# Substitutions at the interface between a helical minibinder and a bacterial carrier domain

## The two proteins and the site

The target was a carrier domain-containing protein from Bacteria, and the binder was an 87-residue helical minibinder.

Target sequence: MLDNHPQILSVVQEVIHQSSGVSLDRITPESTLFDDLAIDSIDMVDILFNLERKYAIELKIGEIEQYSKAEMGNEPFEIDQVITEKGLEVLRRIIPEIDATKLVQGITIHDIIRLITVRSLANMVAVQIDKKNS

Starting binder sequence: MDEEIKRMYELSKERFKDLFEKHPEAEEILLKALEVAEKQDVEEGEDIFTELQKEAEELLKDTDPSKVEDFKFMLMLIKERYRRRNQ

In silico complex, binder last:
């Protein structure tokens, strides 16, 4: 849990700063990586790998989709890459830190990455540290 | 090869080393995605990335789902670079 790891948020902010060059004062917990901070895909890969090495963890953002699918029962999470109405409801529960007004009908599985905030990333790091230590 | 594309490829080779040893075709899928992302004027690039995702799903249908989603996430990051260059 992020509350048990008070330094993770600042570490994530620093890694984002070092990898992307975005100034620290722009890197707020609510900032989305791709849209608000304009992080590109290579910066994202670099950020994730640096956090993985720093904490000796695995960060698999694709697991959001896997966890969401596990809660769908026999209903599809997406049809032809478009997230279903029930899929959107599940995403709201899985990543409650995101702006729910962006979970609109018609978004695709490829849009999920655009919803990830600095706080979301920090929470993911904290969860993986807790798993490693358990 | 673009310096960014080369870096994405080298990081992906390291991350998916075991996957590519078992399924060399997965590396071919990655290389095709990188090729499309490197080119500025690839017509129907969105359709190409969609087909690559479907190829990956079919190729890796018996693989650990967590690893498959990790690989598909990398393909999505490559696609996101393509989308930004062509918006």
């Amino acid at each position: 849990m992020l509350d048990n790891h008070p330094q993770i948020l600042s570490v994530v902010q620093e890694v984002i700063h070092q990898s992307s060059g975005v100034s620290l004062d722009r890197i707020t917990p609510e900032s989305t990586l791709f849209d608000d901070l304009a992080i590109d895909s290579i910066d994202m890969v670099d950020i994730l790998f640096n956090l993985e090495r720093k904490y000796a963890i695995e960060l698999k953002i694709g697991e959001i989709e896997q966890y969401s699918k596990a809660e769908m029962g026999n209903e599809p999470f997406e049809i032809d890459q478009v997230i279903t109405e029930k899929g959107l409801e599940v995403l709201r529960r899985i990543i409650p830190e995101i702006d729910a007004t962006k979970l609109v009908q018609g978004i695709t599985i490829h849009d999920i990455i655009r919803l990830i905030t600095v706080r979301s990333l920090a929470n993911m790091v904290a969860v993986q540290i807790d798993k490693k230590n358990s | 090869m673009d310096e960014e594309i080369k870096r994405m490829y080298e990081l992906s080779k390291e991350r998916f080393k075991d996957l590519f040893e078992k399924h060399p075709e997965a590396e071919e899928i990655l290389l095709k995605a990188l090729e499309v992302a490197e080119k500025q004027d690839v017509e129907e690039g969105e359709d190409i990335f969609t087909e690559l995702q479907k190829e990956a799903e079919e190729l890796l249908k018996d693989t650990d789902p967590s690893k498959v989603e990790d690989f598909k996430f990398m393909l999505m990051l490559i696609k996101e670079r393509y989308r930004r260059r062509n918006q």

The structures and the outcomes in this chapter alike were computed by models; none of them was measured in an experiment.

The site on the target is a hydrophobic groove with a charged rim. Its floor is formed by Phe34, Ile42, Met44, Val45, Leu48, Phe49, Ile61 and Ile113. Around it lie Asp40, Asp46, Glu52, Glu63 and Glu65, which are acidic, and Lys60, Lys69 and Arg114, which are basic. In the starting model, two binder helices covered this groove. Helix 1 placed Met8, Leu11 and Arg15 along Ile42, Val45 and Phe49, while helix 4 placed Phe73, Met76 and Leu77 over the floor, with Ser66 near Lys60 and Glu80 near Arg114.

Each round altered the best-ranked design so far, called the reference. A substitution was carried forward only when the new design ranked better.

## Round 1: E69G

Glu69, on binder helix 4, was replaced by glycine, and the design ranked far better than the starting binder. It became the reference. Glu69 had been held near the target's Glu65, a pairing of like charges. Gly69 made only slight contact with Gly62, Glu63 and Gln66. Relief of that repulsion probably contributed, since this was the only substitution made.

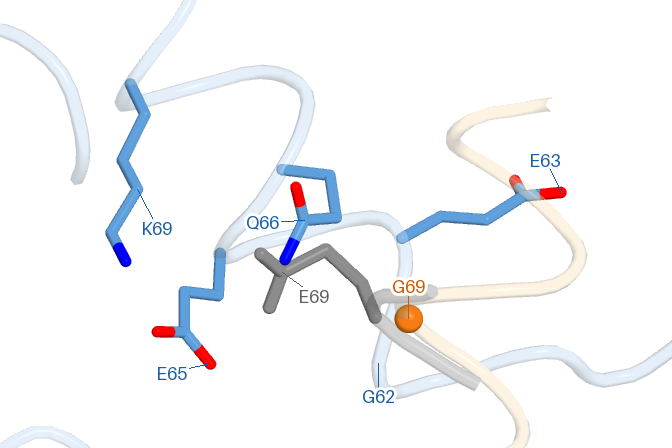
Close-up of E69G, with the old side chain in gray, the new one in orange and target residues Gly62, Glu63, Glu65, Gln66 and Lys69 in blue. The close-ups each come from a single predicted structure, whose polar contacts are dashed; a bond that most other predictions lack is treated as absent in the text.

## Round 2: E80Y/R83K

Two helix 4 residues changed together, Glu80 to tyrosine and Arg83 to lysine; the design ranked far worse, and the reference stood. Glu80 had formed a salt bridge with the target's Arg114, a hydrogen bond with His110 and a contact with Phe34. Tyr80 still lay against Phe34 and Arg114, but a neutral side chain cannot form the salt bridge, which may explain part of the drop. Lys83 also lost Arg83's contact with His110, so the two effects cannot be separated.

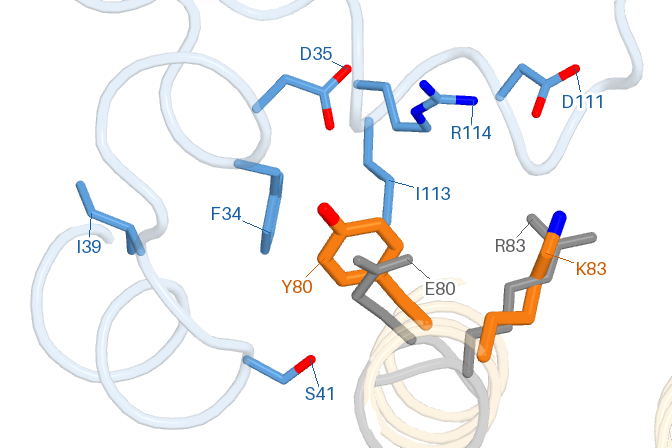
Close-up of E80Y/R83K, with target residues Phe34, Asp35, Ile39, Ser41, Asp111, Ile113 and Arg114.

## Round 3: F73Y

Phe73, in the middle of helix 4, became tyrosine, a substitution that ranked far worse than the reference. Phe73 had rested on the target's Leu48, Ile61 and Ile113. Tyr73 kept the two isoleucines and touched Gly62, but lost Leu48. The likely reason is that tyrosine's added hydroxyl is poorly suited to so hydrophobic a pocket.

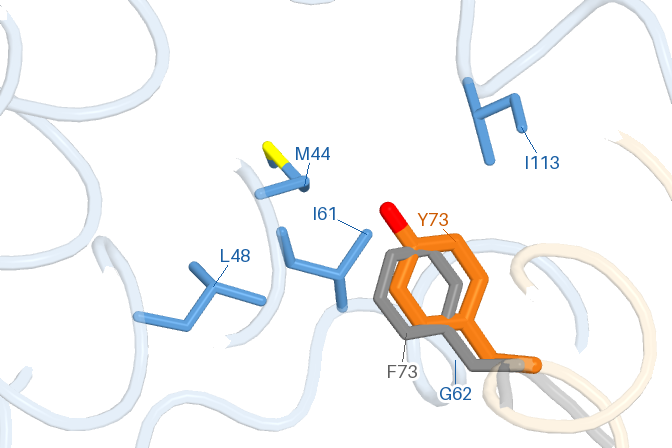
Close-up of F73Y, with target residues Met44, Leu48, Ile61, Gly62 and Ile113.

## Round 4: M8L/M76F

Met8 on helix 1 became leucine and Met76 on helix 4 became phenylalanine. This pair ranked better, and both substitutions entered the reference. Met8 had made only marginal contact with Ser41 and Ile42, whereas Leu8 settled against Ile42. Met76 had lain against Ile109, His110 and Ile113; Phe76 exchanged Ile109 for Phe34. An aromatic ring probably suits a surface shared by Phe34 and His110, although the round does not show which substitution mattered more. The gain came despite the loss of a salt bridge between binder Arg7 and target Asp46.

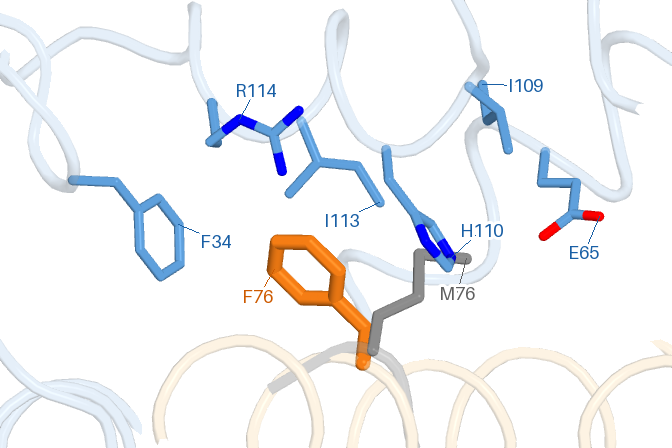
Close-up of M76F, with target residues Phe34, Glu65, Ile109, His110, Ile113 and Arg114.

## Round 5: E44N/R81M

Glu44, in a binder loop, became asparagine, and Arg81, on helix 4, became methionine. The result ranked better again, so both were carried forward. Residue 44 had no steady target contact before or after. Arg81 had hardly met Ser41, while Met81 lay against Ile42. A hydrophobic side chain facing isoleucine is a plausible source of the gain, but the pair was not tested separately.

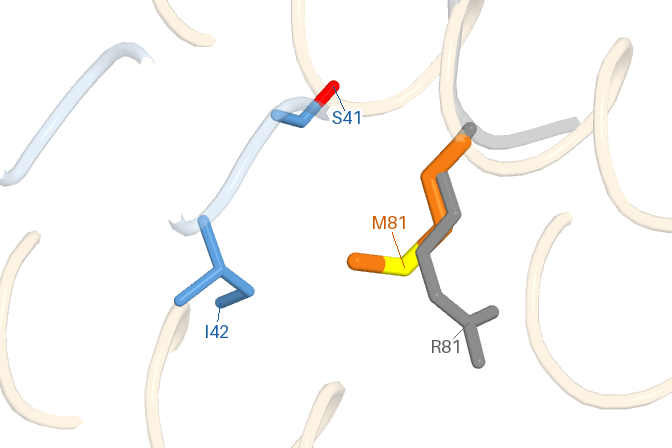
Close-up of R81M, with target residues Ser41 and Ile42.

## Round 6: E3K/H23V

Glu3 on helix 1 became lysine and His23 in the following loop became valine, with a ranking about level with the reference, which was kept. Neither position touched the target steadily in either design. That fits the flat result, even though E3K reversed a charge.

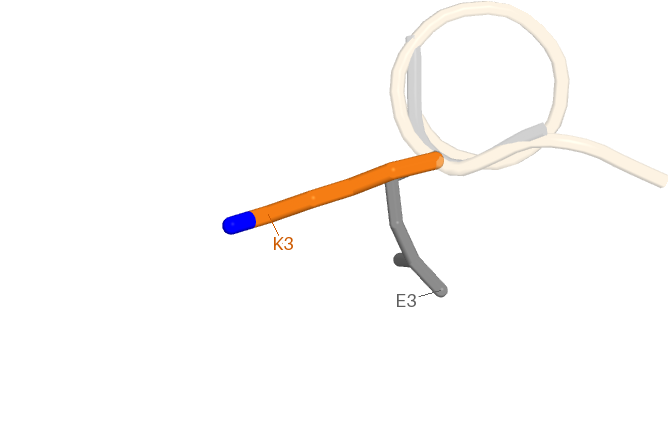
Close-up of E3K, with no target residue near enough to be drawn.

## Round 7: R15Q/S66D

Arg15 on helix 1 became glutamine, and Ser66 at the start of helix 4 became aspartate; the design ranked worse and was not adopted. Arg15 had combined a contact with Phe49 and a salt bridge with Glu52, and Gln15 kept neither. Asp66 gained a salt bridge with Lys60 but sat close to Glu63, which carries the same charge. Loss of arginine's charge probably hurt, though the share due to S66D is unknown.

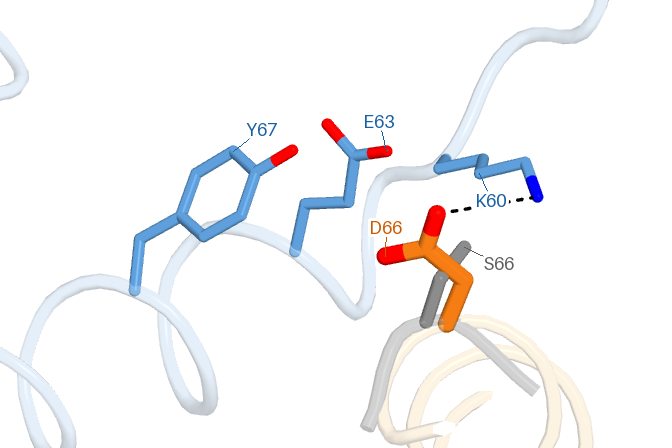
Close-up of S66D, with target residues Lys60, Glu63 and Tyr67.

## Round 8: L77N/R83D

Leu77 and Arg83, both on helix 4, became asparagine and aspartate, and the design ranked lower than the reference. Leu77 had filled a space between Phe34, Ser41 and Met44. Asn77 lost all three side-chain contacts and kept only the hydrogen bond from its backbone to Ser41. Asp83 had no steady contact, while Arg83 had been near the like-charged Arg114. The small polar asparagine is the likelier cause, but this is not isolated.

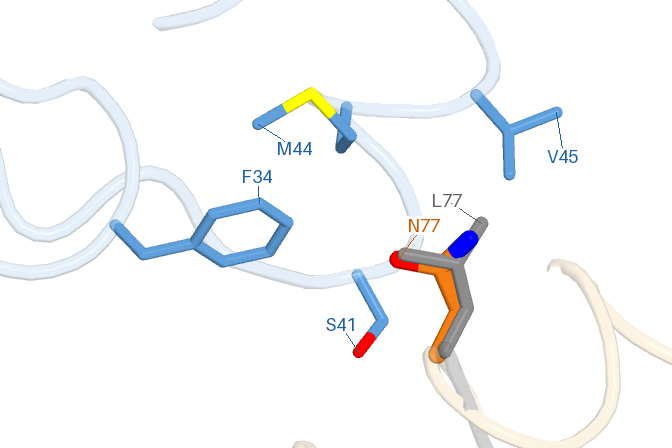
Close-up of L77N, with target residues Phe34, Ser41, Met44 and Val45.

## Round 9: R15K

Arg15 became lysine, this time alone, and the design ranked far worse. Lys15 kept the salt bridge with the target's Glu52 but lost the contact with Phe49. Positive charge alone therefore seems insufficient here, perhaps because arginine's larger end group also covers the phenylalanine. The contacts do not explain why lysine fell further than the glutamine of round 7.

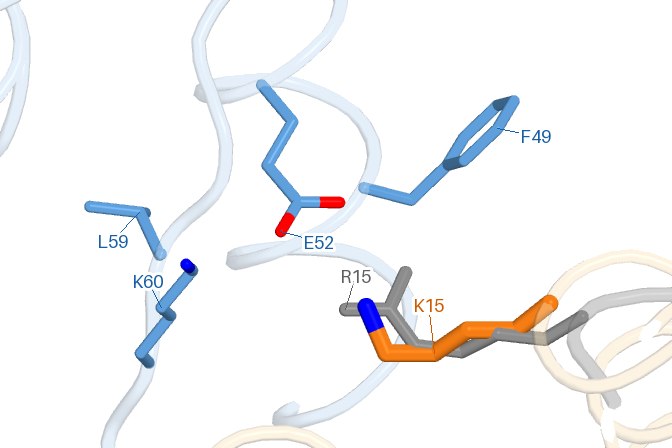
Close-up of R15K, with target residues Phe49, Glu52, Leu59 and Lys60.

## Round 10: K6R

Lys6, on helix 1, became arginine, and the ranking was essentially unchanged. Neither side chain had a steady target contact, and the charge was the same, so little difference would be expected. The reference stayed as it was.

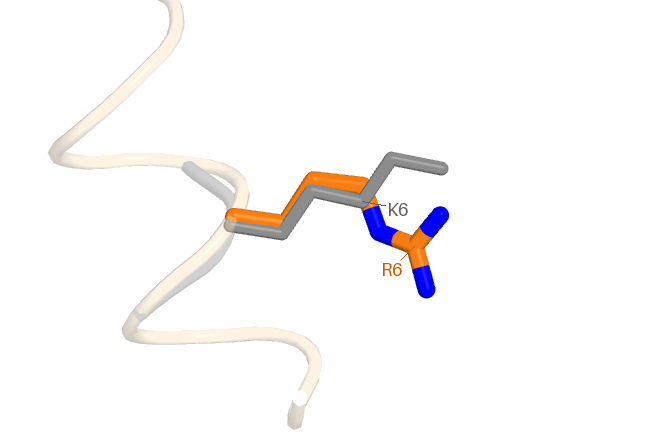
Close-up of K6R, with no target residue near enough to be drawn.

## Round 11: F76R/M81R

Phe76 and Met81, on helix 4, both became arginine, and the design ranked far worse. Arg76 gained a salt bridge with Glu65 and still lay against Ile109, His110 and Ile113, but contact with Phe34 was gone. Arg81 gave up Ile42 for a faint touch on Ser41. Placing two charges where hydrophobic side chains had been probably cost more than the salt bridge returned, with the two positions again confounded.

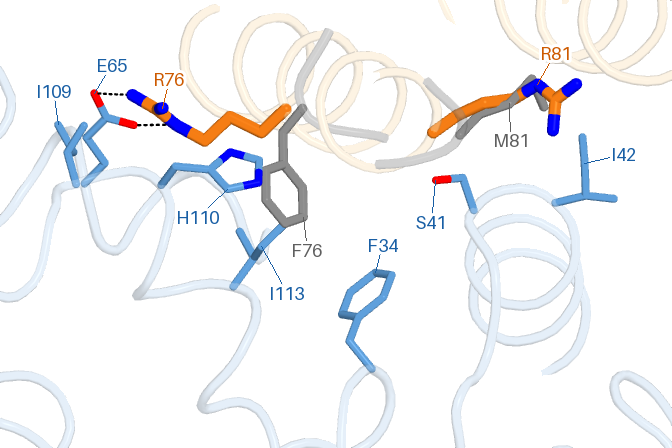
Close-up of F76R/M81R, with target residues Phe34, Ser41, Ile42, Glu65, Ile109, His110 and Ile113.

## Round 12: H23V

His23 became valine on its own, and the design ranked about the same. The loop position had no steady target contact with either residue, which agrees with the result of round 6. The reference was retained.

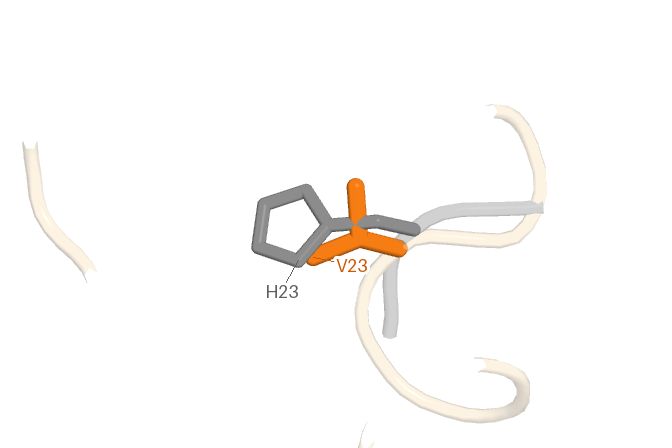
Close-up of H23V, with no target residue near enough to be drawn.

## Round 13: F16L/P65E

Phe16 on helix 1 became leucine and Pro65 on helix 4 became glutamate, leaving the ranking about where it was. Residue 16 had no steady target contact. Glu65 of the binder rested on the target's Gln66, which Pro65 had only grazed. Meanwhile, binder Glu57 lost its hydrogen bond with Gln66 and its salt bridge with Lys69. Gains and losses at this rim may have offset one another.

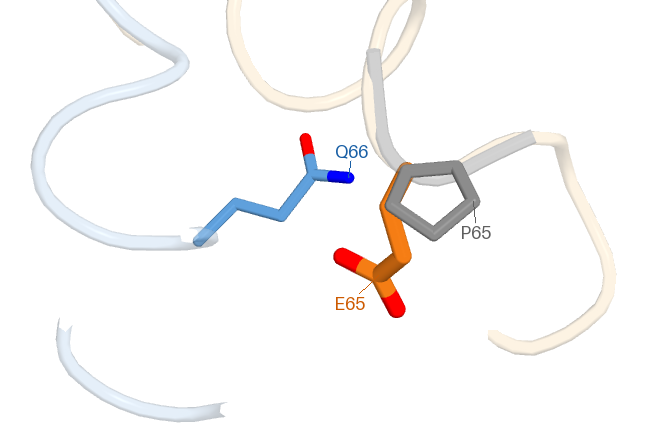
Close-up of P65E, with target residue Gln66.

## Round 14: K22E

Lys22, near the end of helix 1, became glutamate, and the ranking barely moved. Even a reversed charge made no evident difference at a position without steady target contact, presumably because it lies away from the interface. The reference did not change.

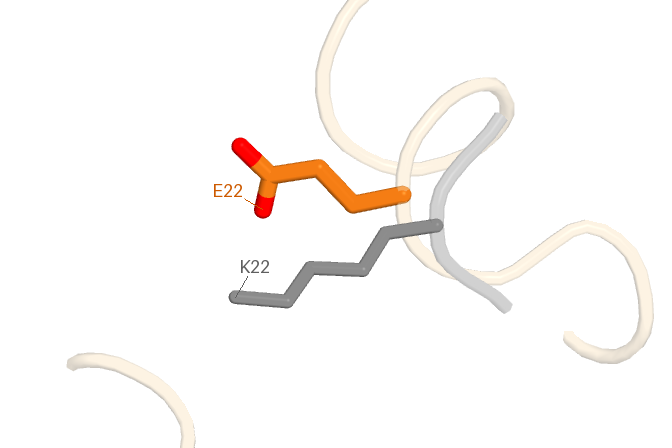
Close-up of K22E, with no target residue near enough to be drawn.

## Round 15: H23V/D47E

His23 became valine once more, now with Asp47 on helix 3 changed to glutamate, and the design ranked level with the reference. Neither residue touched the target steadily before or after, and D47E preserved the charge. Nothing was carried forward.

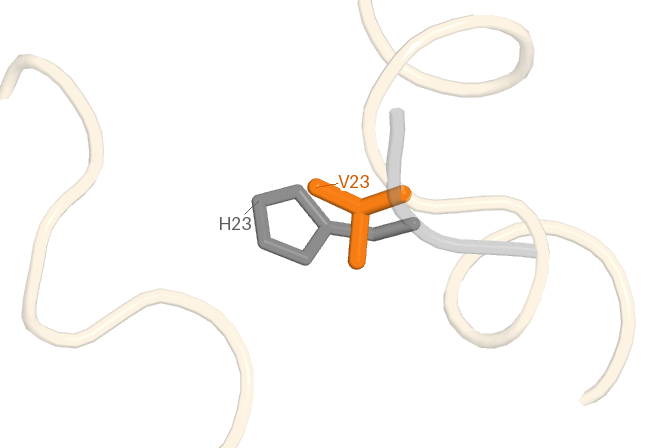
Close-up of H23V, with no target residue near enough to be drawn.

## Round 16: F73Y/E80D

Phe73 became tyrosine again, accompanied by Glu80 to aspartate, and the design ranked far worse. Tyr73 kept Ile61 and Ile113 but lost Leu48, as in round 3. Asp80 preserved the salt bridge with Arg114. Because F73Y alone had fared just as badly, the tyrosine hydroxyl in a hydrophobic pocket is a sufficient explanation, and E80D remains unjudged.

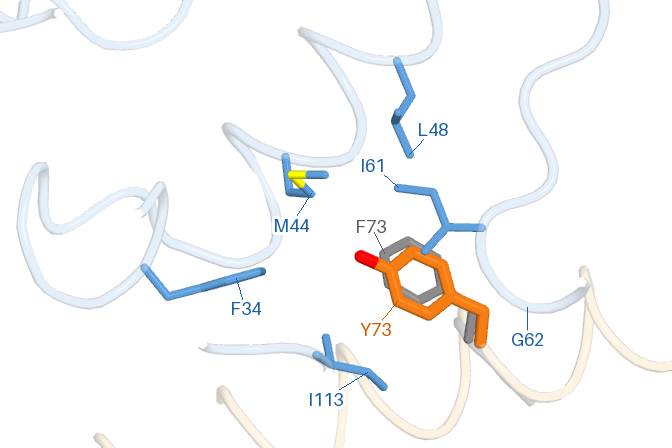
Close-up of F73Y, with target residues Phe34, Met44, Leu48, Ile61, Gly62 and Ile113.

## Round 17: R7P/F73K

Arg7 on helix 1 became proline and Phe73 became lysine; the design ranked far worse, and the binder was modelled in a different pose. Pro7 still met Ile42. Lys73 touched Leu48, Phe49, Glu52 and Leu59, with a salt bridge to Glu52 and a side-chain hydrogen bond to the backbone of Leu59. A charged group is unlikely to replace phenylalanine in the original pocket, but proline can also disturb a helix, so the cause is shared.

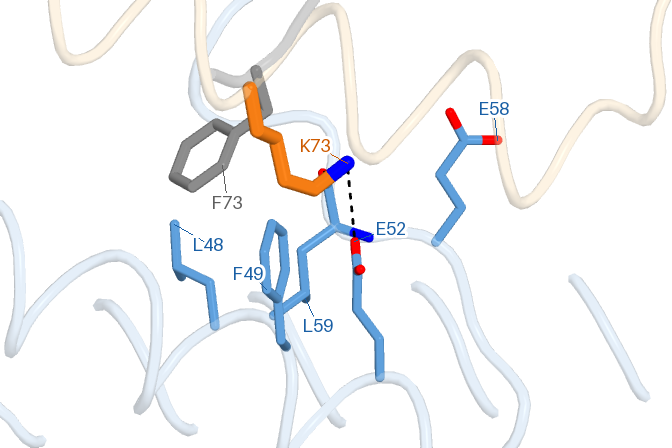
Close-up of F73K, with the old binder laid onto the new pose and target residues Leu48, Phe49, Glu52, Glu58 and Leu59.

## Round 18: E57H/M81L

Glu57 on helix 3 became histidine and Met81 became leucine, and the design ranked far worse. Glu57 had bonded with Gln66 and formed a salt bridge with Lys69, although it also lay near Glu65; His57 had no steady contact. Leu81 only brushed Ser41, losing Ile42. Loss of the negative charge facing Lys69 may have contributed, yet the same salt bridge vanished in round 13 without a penalty, so the size of the fall is not fully explained.

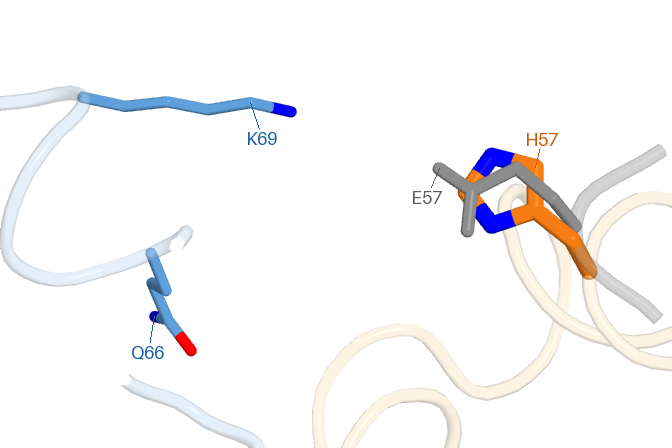
Close-up of E57H, with target residues Gln66 and Lys69.

## Round 19: R15K/T50D

Arg15 became lysine again, together with Thr50 on helix 3 to aspartate, and the design ranked far worse. Lys15 made only weak contact with Glu52 and Leu59, losing both the salt bridge and Phe49. Asp50 lost Thr50's hydrogen bond and most of its contact with Gln81. R15K alone had ranked equally poorly, so arginine's dual role is again the likely factor, and T50D cannot be assessed.

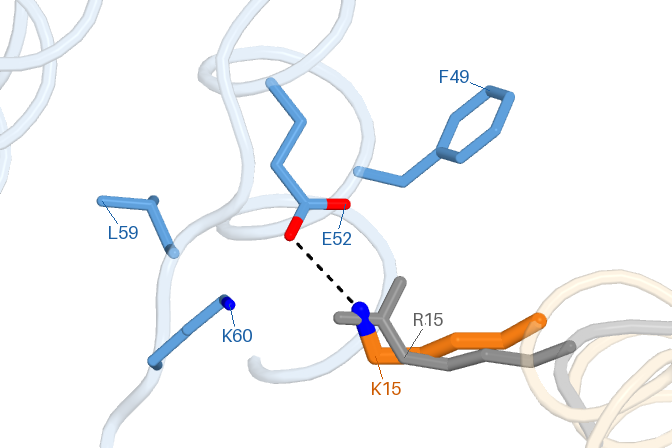
Close-up of R15K, with target residues Phe49, Glu52, Leu59 and Lys60.

## The best-ranked design

The best design was the reference set in round 5, which carries M8L, E44N, E69G, M76F and R81M. It ranked far better than the starting binder, and its predicted interface was confident.

Final binder sequence: MDEEIKRLYELSKERFKDLFEKHPEAEEILLKALEVAEKQDVENGEDIFTELQKEAEELLKDTDPSKVGDFKFMLFLIKEMYRRRNQ

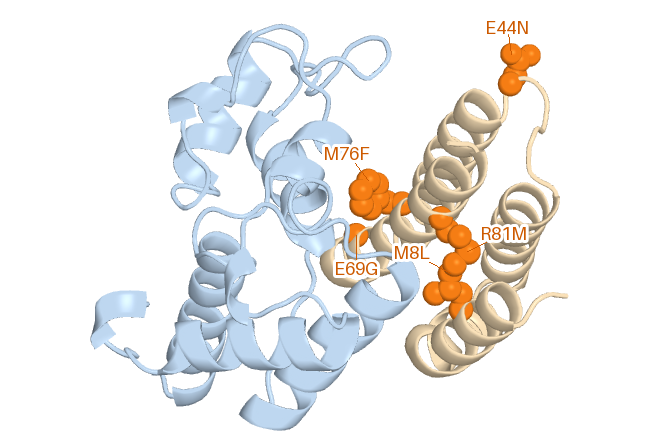
The whole final complex, with the target in pale blue, the binder in pale orange and the side chains that differ from the start as orange spheres.

## What this target wants from a binder

The predictions favor a hydrophobic ridge on helix 4. Position 73 is the clearest case: phenylalanine suits the pocket of Leu48, Ile61 and Ile113, and tyrosine failed there both alone and in company. Phenylalanine at 76, leucine at 77 and methionine at 81 appear to serve Phe34, His110, Met44 and Ile42, but the evidence for each comes from paired substitutions. Leucine at 8, against Ile42, carries the same reservation.

Position 15 calls for arginine, which can both cover Phe49 and pair with Glu52; lysine alone ranked far worse. Position 69, near Glu65, favors loss of the negative charge. Only glycine was tried, so charge and size remain unseparated. A negative residue at 80, facing Arg114, is a reasonable choice, though it was never tested alone, and the roles of 50, 57 and 66 are less certain still.

The predictions advise against placing polar or charged groups in the hydrophobic groove, even where they gain a salt bridge. Positions 3, 6, 22, 23 and 47, which lack steady target contact, tolerated the changes tried and offered no gain.